The target is a winged helix-turn-helix transcriptional regulator from Chloroflexota, possibly a single domain of it.

Target sequence: MPKLAPVTDLIETLKLLADPTRLAIFNLLMQGVQCNCELGDQLGLPMNLISHHLKALRDAGWVNAERDANDARWVYYAINPRALNQLREQLSAFLDPQRIKPRQPKCGPRVDAAASTRVAQRERVGK

Starting minibinder: SNEYAIILFLILILAISDEERVKKRIEAFKERAKERGMSDKETELVVEAAKSIFRRLQELESS

In silico complex, binder last:
């Protein structure tokens, strides 16, 4: 079951995806490649490096692994089908403009600037 | 670093549903990647993954 992540977990998830090699693996998995040997062949990378990246993606919830029902030596990897949408939903909730609180102009040079202008104009007229 | 440029790009791709806006962000990312010295191979890997992510999210919205 996917979890609503805190902001720090969201940033860490995005950092995980922000590696060109991990993104390439992710892309090949989305295109139907399912085993680390073919990932390694297509990317020209050693299988231990591919396994390292797959573990990172699994630990972050992007990828599921399943052993073959008839031959447990084979492990098949697949994208978690809802992980992208859940990431989008978490990001959208964080960036929702309705979270912006009304301004409270208690500091800065523009506090009551219009009122200050009117006061100055009234003072000059009284003179 | 190249990490933060890729992170920003992914955030924009995830937040945008308009295909034309996504195309503009992809071209902007390619220009930024070239300026930062990112290899053409790495840039292509990132761009292709971003296109796949966008298409997948559109499919989920349509279902």

All structures and outcomes here are computed predictions, and none has been measured in the lab.

## Candidate 1: I7→V and L57→M

Q: The starting design is our first reference, the design to beat. What happens with the binder mutations I7→V and L57→M?

A: The pair is predicted to be very harmful, leaving no reliable bound structure. In the reference, I7 on binder helix 1 rests against target L14, K15 and A18, while L57 on helix 3 meets target L84 and R88. Valine is shorter and methionine more flexible, so either could loosen the fit.

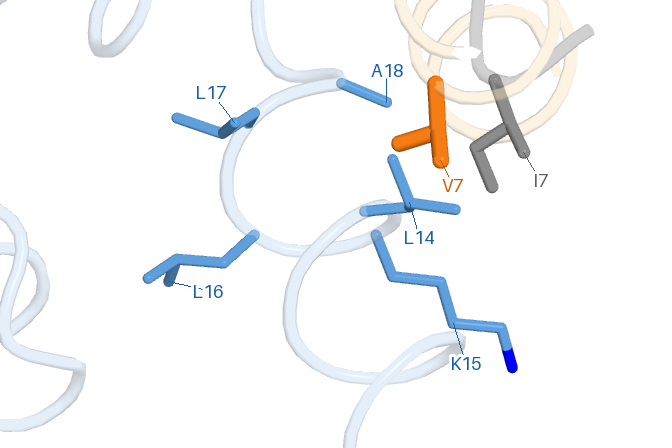
I7→V overlaid on the reference pose near target L14, K15 and A18, with the old side chain gray, the new one orange and target residues blue. Only one of the repeated predictions is pictured each time, with dashes for its possible hydrogen bonds; the discussion ignores those that don't recur across predictions.

## Candidate 2: L45→I and I53→M

Q: How do L45→I and I53→M, both on binder helix 3, fare?

A: They are predicted to be very helpful, and this candidate becomes the reference. Where L45 met only target A24, isoleucine also reaches L23 and makes a backbone hydrogen bond with N27. M53 keeps the contacts with target F26 and L84.

Binder E48 and the backbone of A49 also engage target N27, while binder I6 and V46 lose target P20 and binder L10 loosens from L17. Helix 3 may be settling better around N27, though neither mutation can take sole credit.

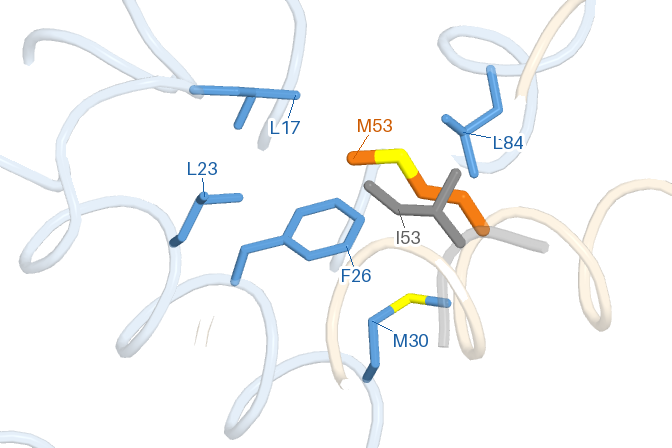
I53→M among target L23, F26, M30 and L84.

## Candidate 3: I11→E and L57→Y

Q: What comes of putting I11→E and L57→Y into the binder?

A: The result is predicted to be very harmful, and the binder cannot be placed with confidence. I11 lay against target L14, a greasy neighbor with nothing to offer a charged glutamate. Tyrosine may also be too bulky for the spot L57 held beside target L84 and R88.

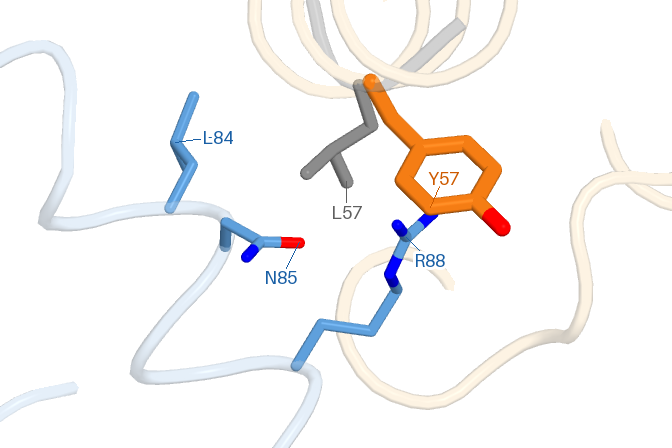
L57→Y overlaid on the reference pose near target L84, N85 and R88.

## Candidate 4: E48→T and M53→Q

Q: What do E48→T and M53→Q do to binder helix 3?

A: Together they are predicted to be very harmful, with no dependable pose. E48 touched target N27 and hydrogen-bonded to Q31, a reach threonine probably lacks. Glutamine is about the size of methionine, but brings a polar amide to the nonpolar surface of target F26 and L84.

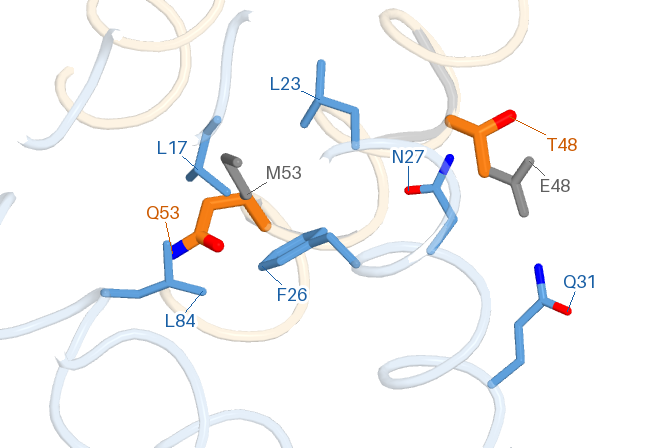
M53→Q and E48→T overlaid on the reference pose near target F26, N27, Q31 and L84.

## Candidate 5: I7→N and L10→Q

Q: Suppose binder helix 1 takes two amides, I7→N and L10→Q?

A: This is predicted to be very harmful, and no convincing complex forms. I7 covered target L14, K15 and A18, while L10 only grazed target L14 and L17. Amides here would likely give up water without finding good hydrogen-bond partners.

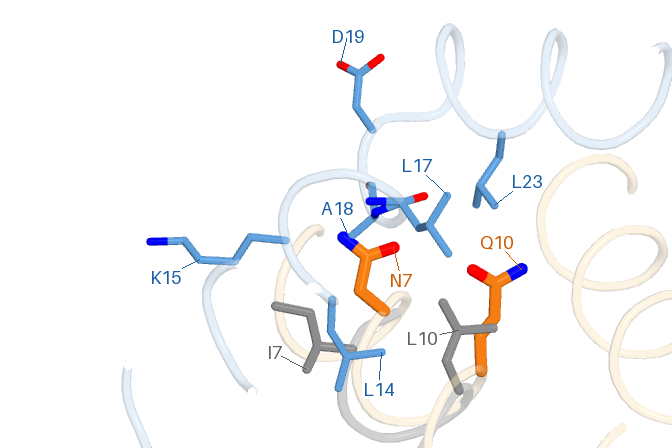
I7→N and L10→Q overlaid on the reference pose near target L14, K15, L17 and A18.

## Candidate 6: I7→D and E42→F

Q: How does the binder respond to I7→D with E42→F?

A: The combination is predicted to be very harmful, leaving its placement uncertain. Aspartate puts a charge where I7 met target L14, K15 and A18, and the nearby lysine apparently does not compensate. Phenylalanine could in principle suit target P20, the partner of E42, but its own effect cannot be separated out.

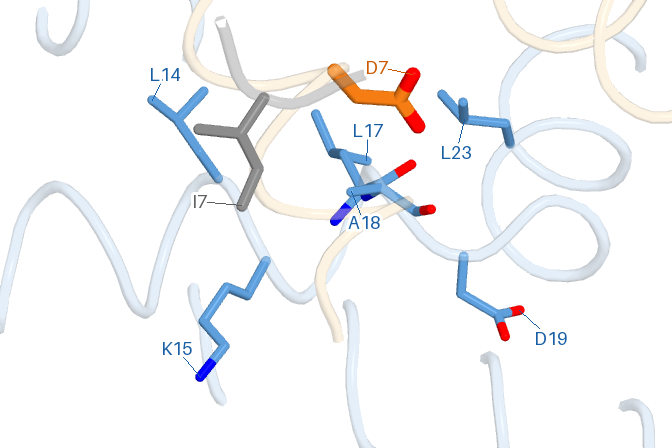
I7→D overlaid on the reference pose near target L14, K15 and A18.

## Candidate 7: I7→L and L57→K

Q: What about I7→L alongside L57→K in the binder?

A: These mutations are predicted to be very harmful, again without a trustworthy pose. Leucine is as greasy as isoleucine but branches differently, which may matter against target L14, K15 and A18. Lysine could also explain the result, since it brings a positive charge to where L57 met target L84 and the positive R88.

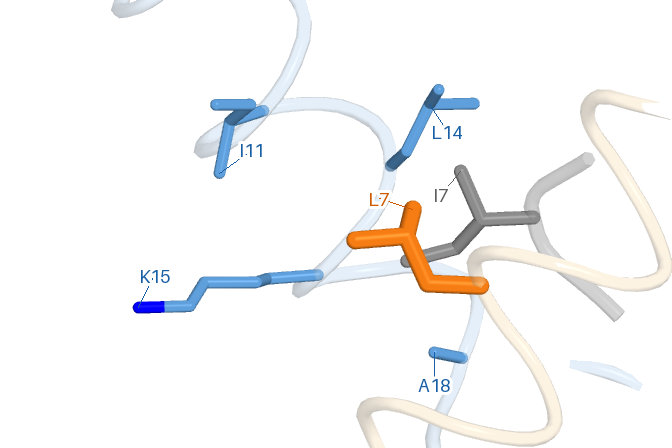
I7→L beside target I11, L14, K15 and A18.

## Candidate 8: E3→V and L57→M

Q: And if the binder pairs E3→V with L57→M?

A: That too is predicted to be very harmful, with no settled binding mode. E3 only brushed target K15 and A18, though valine removes a charge that may complement the lysine. L57→M has now appeared in two poor candidates, hinting that leucine's shape matters against target L84 and R88.

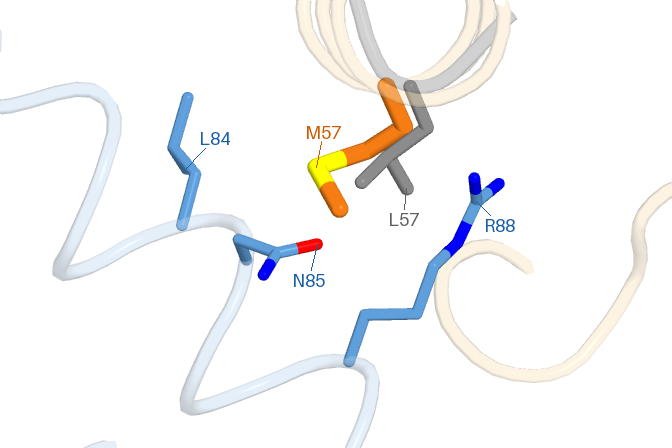
L57→M beside target L84, N85 and R88.

## Candidate 9: E48→H and M53→T

Q: Where do the binder mutations E48→H and M53→T lead?

A: They are predicted to be very harmful, and the complex is no longer well defined. Histidine may not reproduce the contact of E48 with target N27 or its hydrogen bond to Q31. Threonine, like glutamine earlier, puts a polar group where M53 covered target F26 and L84, and it is shorter as well.

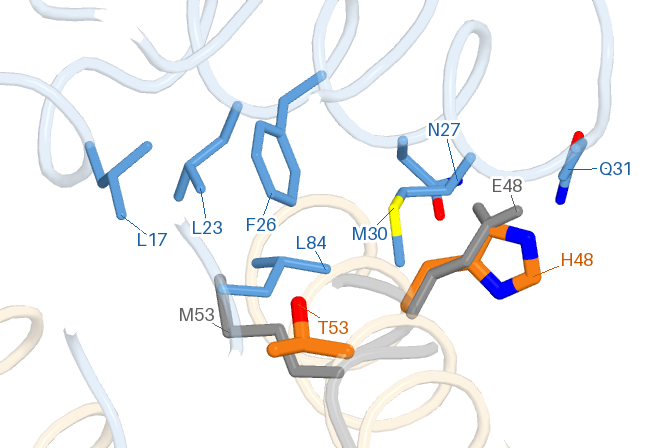
M53→T and E48→H near target F26, N27, Q31 and L84.

## Candidate 10: A15→L and S52→N

Q: What is the effect of A15→L on binder helix 1 and S52→N on helix 3?

A: The pair is predicted to be helpful, and becomes the new reference. A15 had no lasting contact, whereas leucine lightly reaches target R88, L91, S92 and L95. N52 keeps the contact serine had with target M30 and adds a hydrogen bond to N27. Binder A49 also picks up target L23. The gain could come from the wider nonpolar coverage, the hydrogen bond or both.

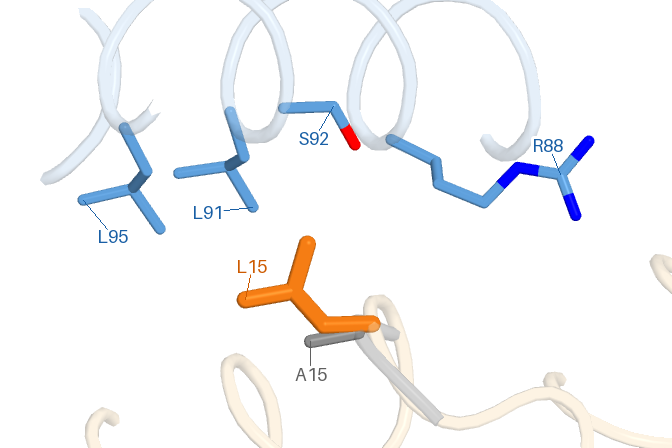
A15→L facing target R88, L91, S92 and L95.

## Candidate 11: L10→V and L60→I

Q: How do two conservative binder swaps, L10→V and L60→I, turn out?

A: They are predicted to be very harmful, yielding no reliable pose. L10 only skimmed target L14 and L17, as L60 did P81 and N85, so the contacts do not explain a loss this large. Both new residues branch close to the backbone, which might disturb the binder's own helices.

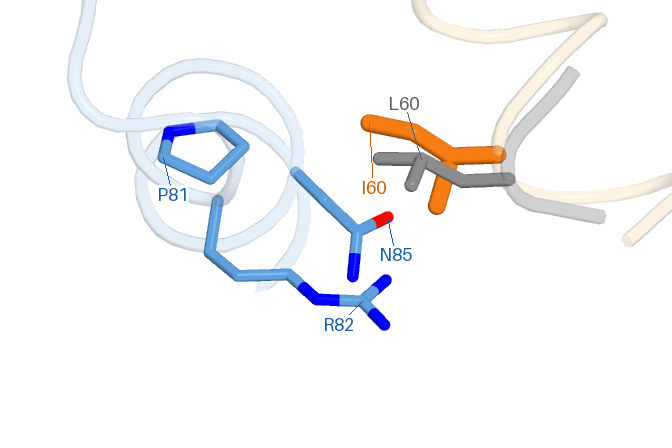
L60→I near target P81, R82 and N85.

## Candidate 12: R56→M and S63→Q

Q: What follows from R56→M on binder helix 3 and S63→Q at the chain's end?

A: This candidate is predicted to be helpful, and takes over as the reference. R56 lay against target M30 and L84, and methionine keeps both while adding I79 and P81. An uncharged, flexible chain plausibly suits this nonpolar patch better. Position 63 makes no stable contact before or after, so M56 is the likelier cause, though it is not tested alone.

Elsewhere, binder I11 gains target L91, binder L14 gains L84 and binder I45 gains P20, while binder E3 loses K15.

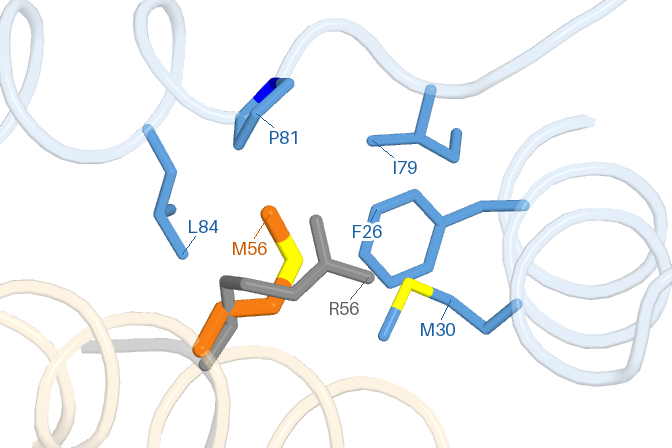
R56→M among target M30, I79, P81 and L84.

## Candidate 13: Y4→F and E48→K

Q: What happens when the binder carries Y4→F and E48→K?

A: The change is predicted to be harmful, though less so than the earlier setbacks. Y4 grazed target K15, and phenylalanine has no consistent contact. K48 still touches target N27 and hydrogen-bonds to Q31, so a long polar chain of either charge seems able to reach them. Binder I45 loses target P20, but these small shifts give no clear cause.

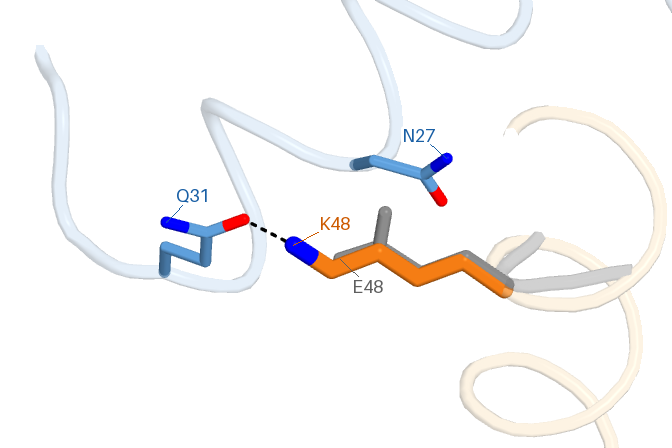
E48→K beside target N27 and Q31.

## Candidate 14: I7→N and E42→S

Q: How does I7→N fare when its partner in the binder is E42→S?

A: The outcome is predicted to be very harmful. N7 keeps target L14 but lets go of K15 and A18, while S42 still meets target P20. Binder L14 also loses target L84, and binder E48 its hydrogen bond to Q31. The smaller footprint suggests that asparagine cannot cover the surface isoleucine does.

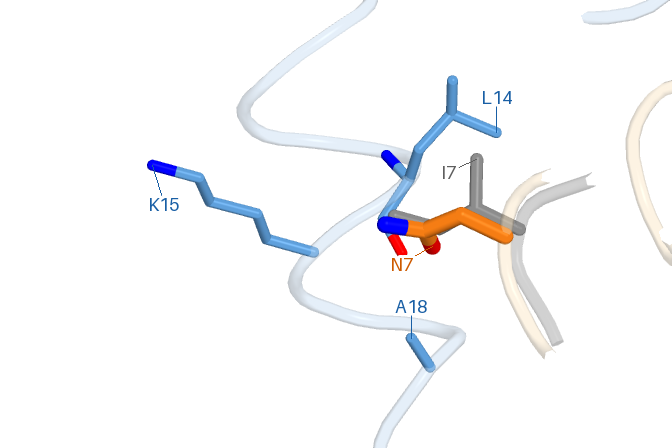
I7→N beside target L14, K15 and A18.

## Candidate 15: L14→K and E42→I

Q: What do L14→K and E42→I mean for the binder?

A: They are predicted to be very harmful, and no credible pose remains. Binder L14 sat against target L84, L87 and L91, a leucine cluster where a charge is probably costly. E42→I alters the contact with target P20 and may contribute.

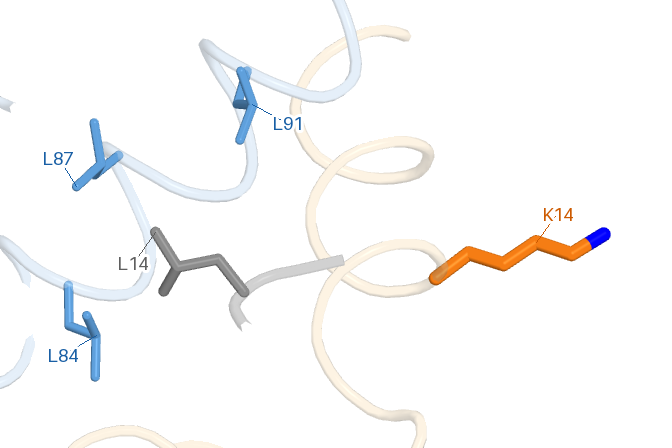
L14→K overlaid on the reference pose near target L84, L87 and L91.

## Candidate 16: I7→V and L14→E

Q: Suppose binder helix 1 takes I7→V and L14→E?

A: This pairing is predicted to be very harmful. V7 holds only target L14, losing K15 and A18. Binder E14 leaves target L84 and L87 and lies against R88 and L91, without forming a salt bridge. Taken with the lysine result, this suggests the leucine cluster disfavors charge of either sign.

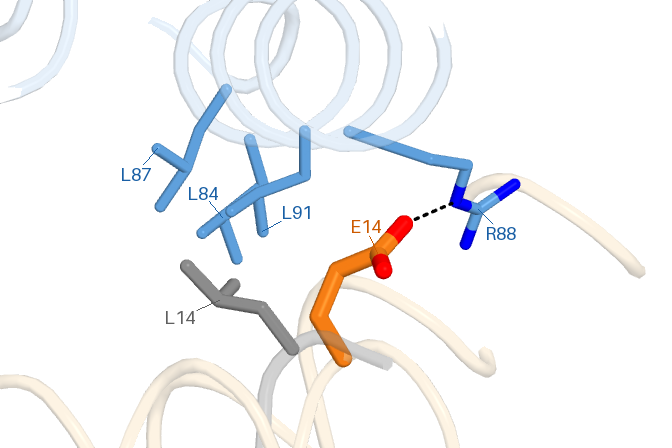
L14→E near target L84, L87, R88 and L91.

## Candidate 17: I11→D and I45→V

Q: What results from I11→D together with I45→V in the binder?

A: The two are predicted to be very harmful, and the binder finds no clear position. Aspartate, like glutamate before it, is a poor chemical match for target L14 and L91, which I11 covered. Valine trims the side chain that spanned target P20, L23 and A24, possibly adding to the damage.

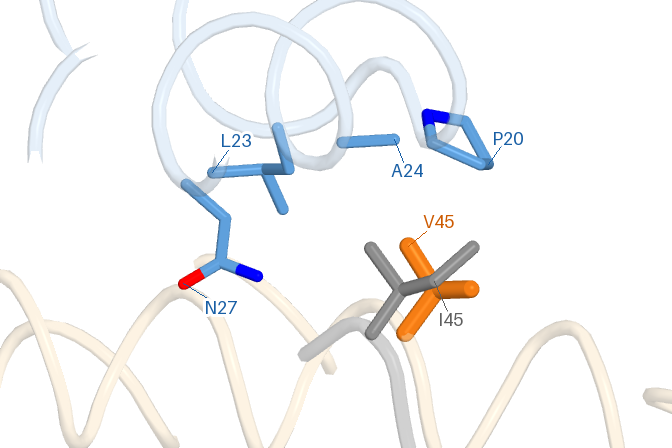
I45→V near target P20, L23, A24 and N27.

## Candidate 18: L15→F and N52→A

Q: How do the binder mutations L15→F and N52→A play out?

A: They are predicted to be very harmful. L15 rested on target L91 and S92, and phenylalanine adds R88. A52 keeps target M30 but loses the hydrogen bond to N27. Binder E3 regains target K15, yet binder L10, I11 and I45 lose target L17, L91 and P20, respectively. The ring may push the binder out of place, the missing hydrogen bond may loosen it, or both.

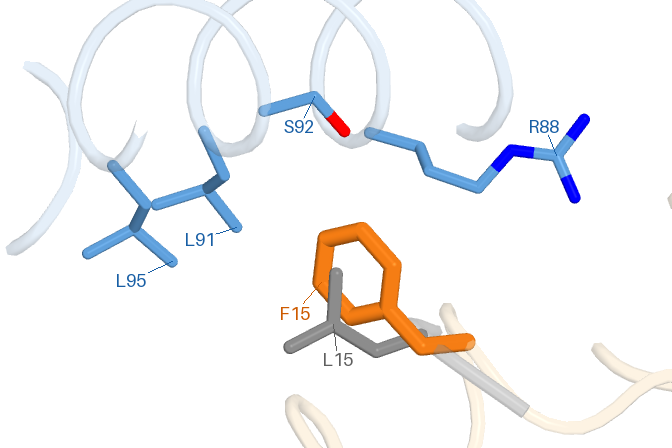
L15→F facing target R88, L91, S92 and L95.

## Candidate 19: E48→Y and L60→Q

Q: What does the binder make of E48→Y and L60→Q?

A: The combination is predicted to be very harmful. Y48 stays against target N27 but drops the hydrogen bond to Q31. Where L60 brushed target P81 and N85, glutamine hydrogen-bonds to the backbone of P81. Binder I11 also loses target L91. The new bond apparently does not make up for what is lost.

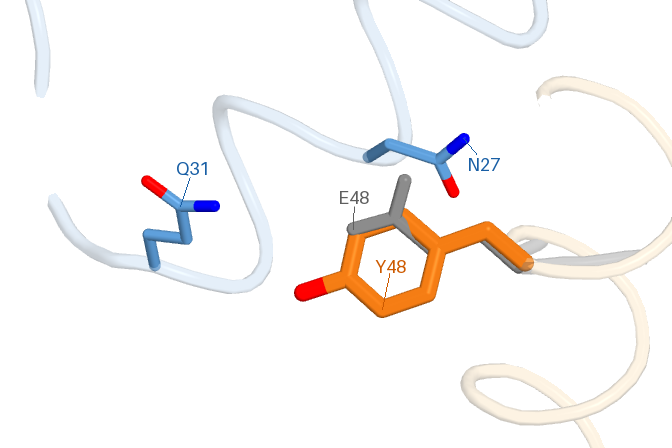
E48→Y beside target N27 and Q31.

## What this target wants

The best design is candidate 12, which carries A15→L, L45→I, S52→N, I53→M, R56→M and S63→Q. It has a confidently modelled interface and is predicted to be far better than the start.

Final sequence: SNEYAIILFLILILLISDEERVKKRIEAFKERAKERGMSDKETEIVVEAAKNMFRMLQELESQ

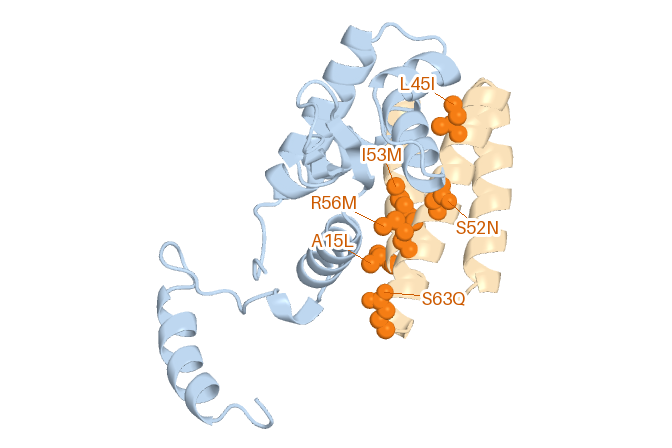
The final complex, with the target pale blue, the binder pale orange and the side chains that differ from the start as orange spheres.

Since mutations always come in pairs, preferences at single positions are inferences. On binder helix 1, the predictions favor aliphatic side chains: I7 against target L14, K15 and A18, I11 against target L14 and L91, L14 against target L84, L87 and L91, and L15 beside target L91 and S92.

On helix 3, they favor I45 across target P20, L23 and A24, M53 against target F26 and L84, M56 reaching target M30, I79, P81 and L84, and L57 beside target L84 and R88. Polar binder residues suit polar partners, with N52 hydrogen-bonding to target N27, E48 to Q31, and E61 forming a salt bridge with R88.

The predictions disfavor charged or polar side chains at binder positions 7, 11, 14 and 53, and even similar nonpolar replacements at 7 and 57 appear only in poor candidates. What they reward is a closely fitted nonpolar surface, with hydrogen bonds kept at target N27 and Q31.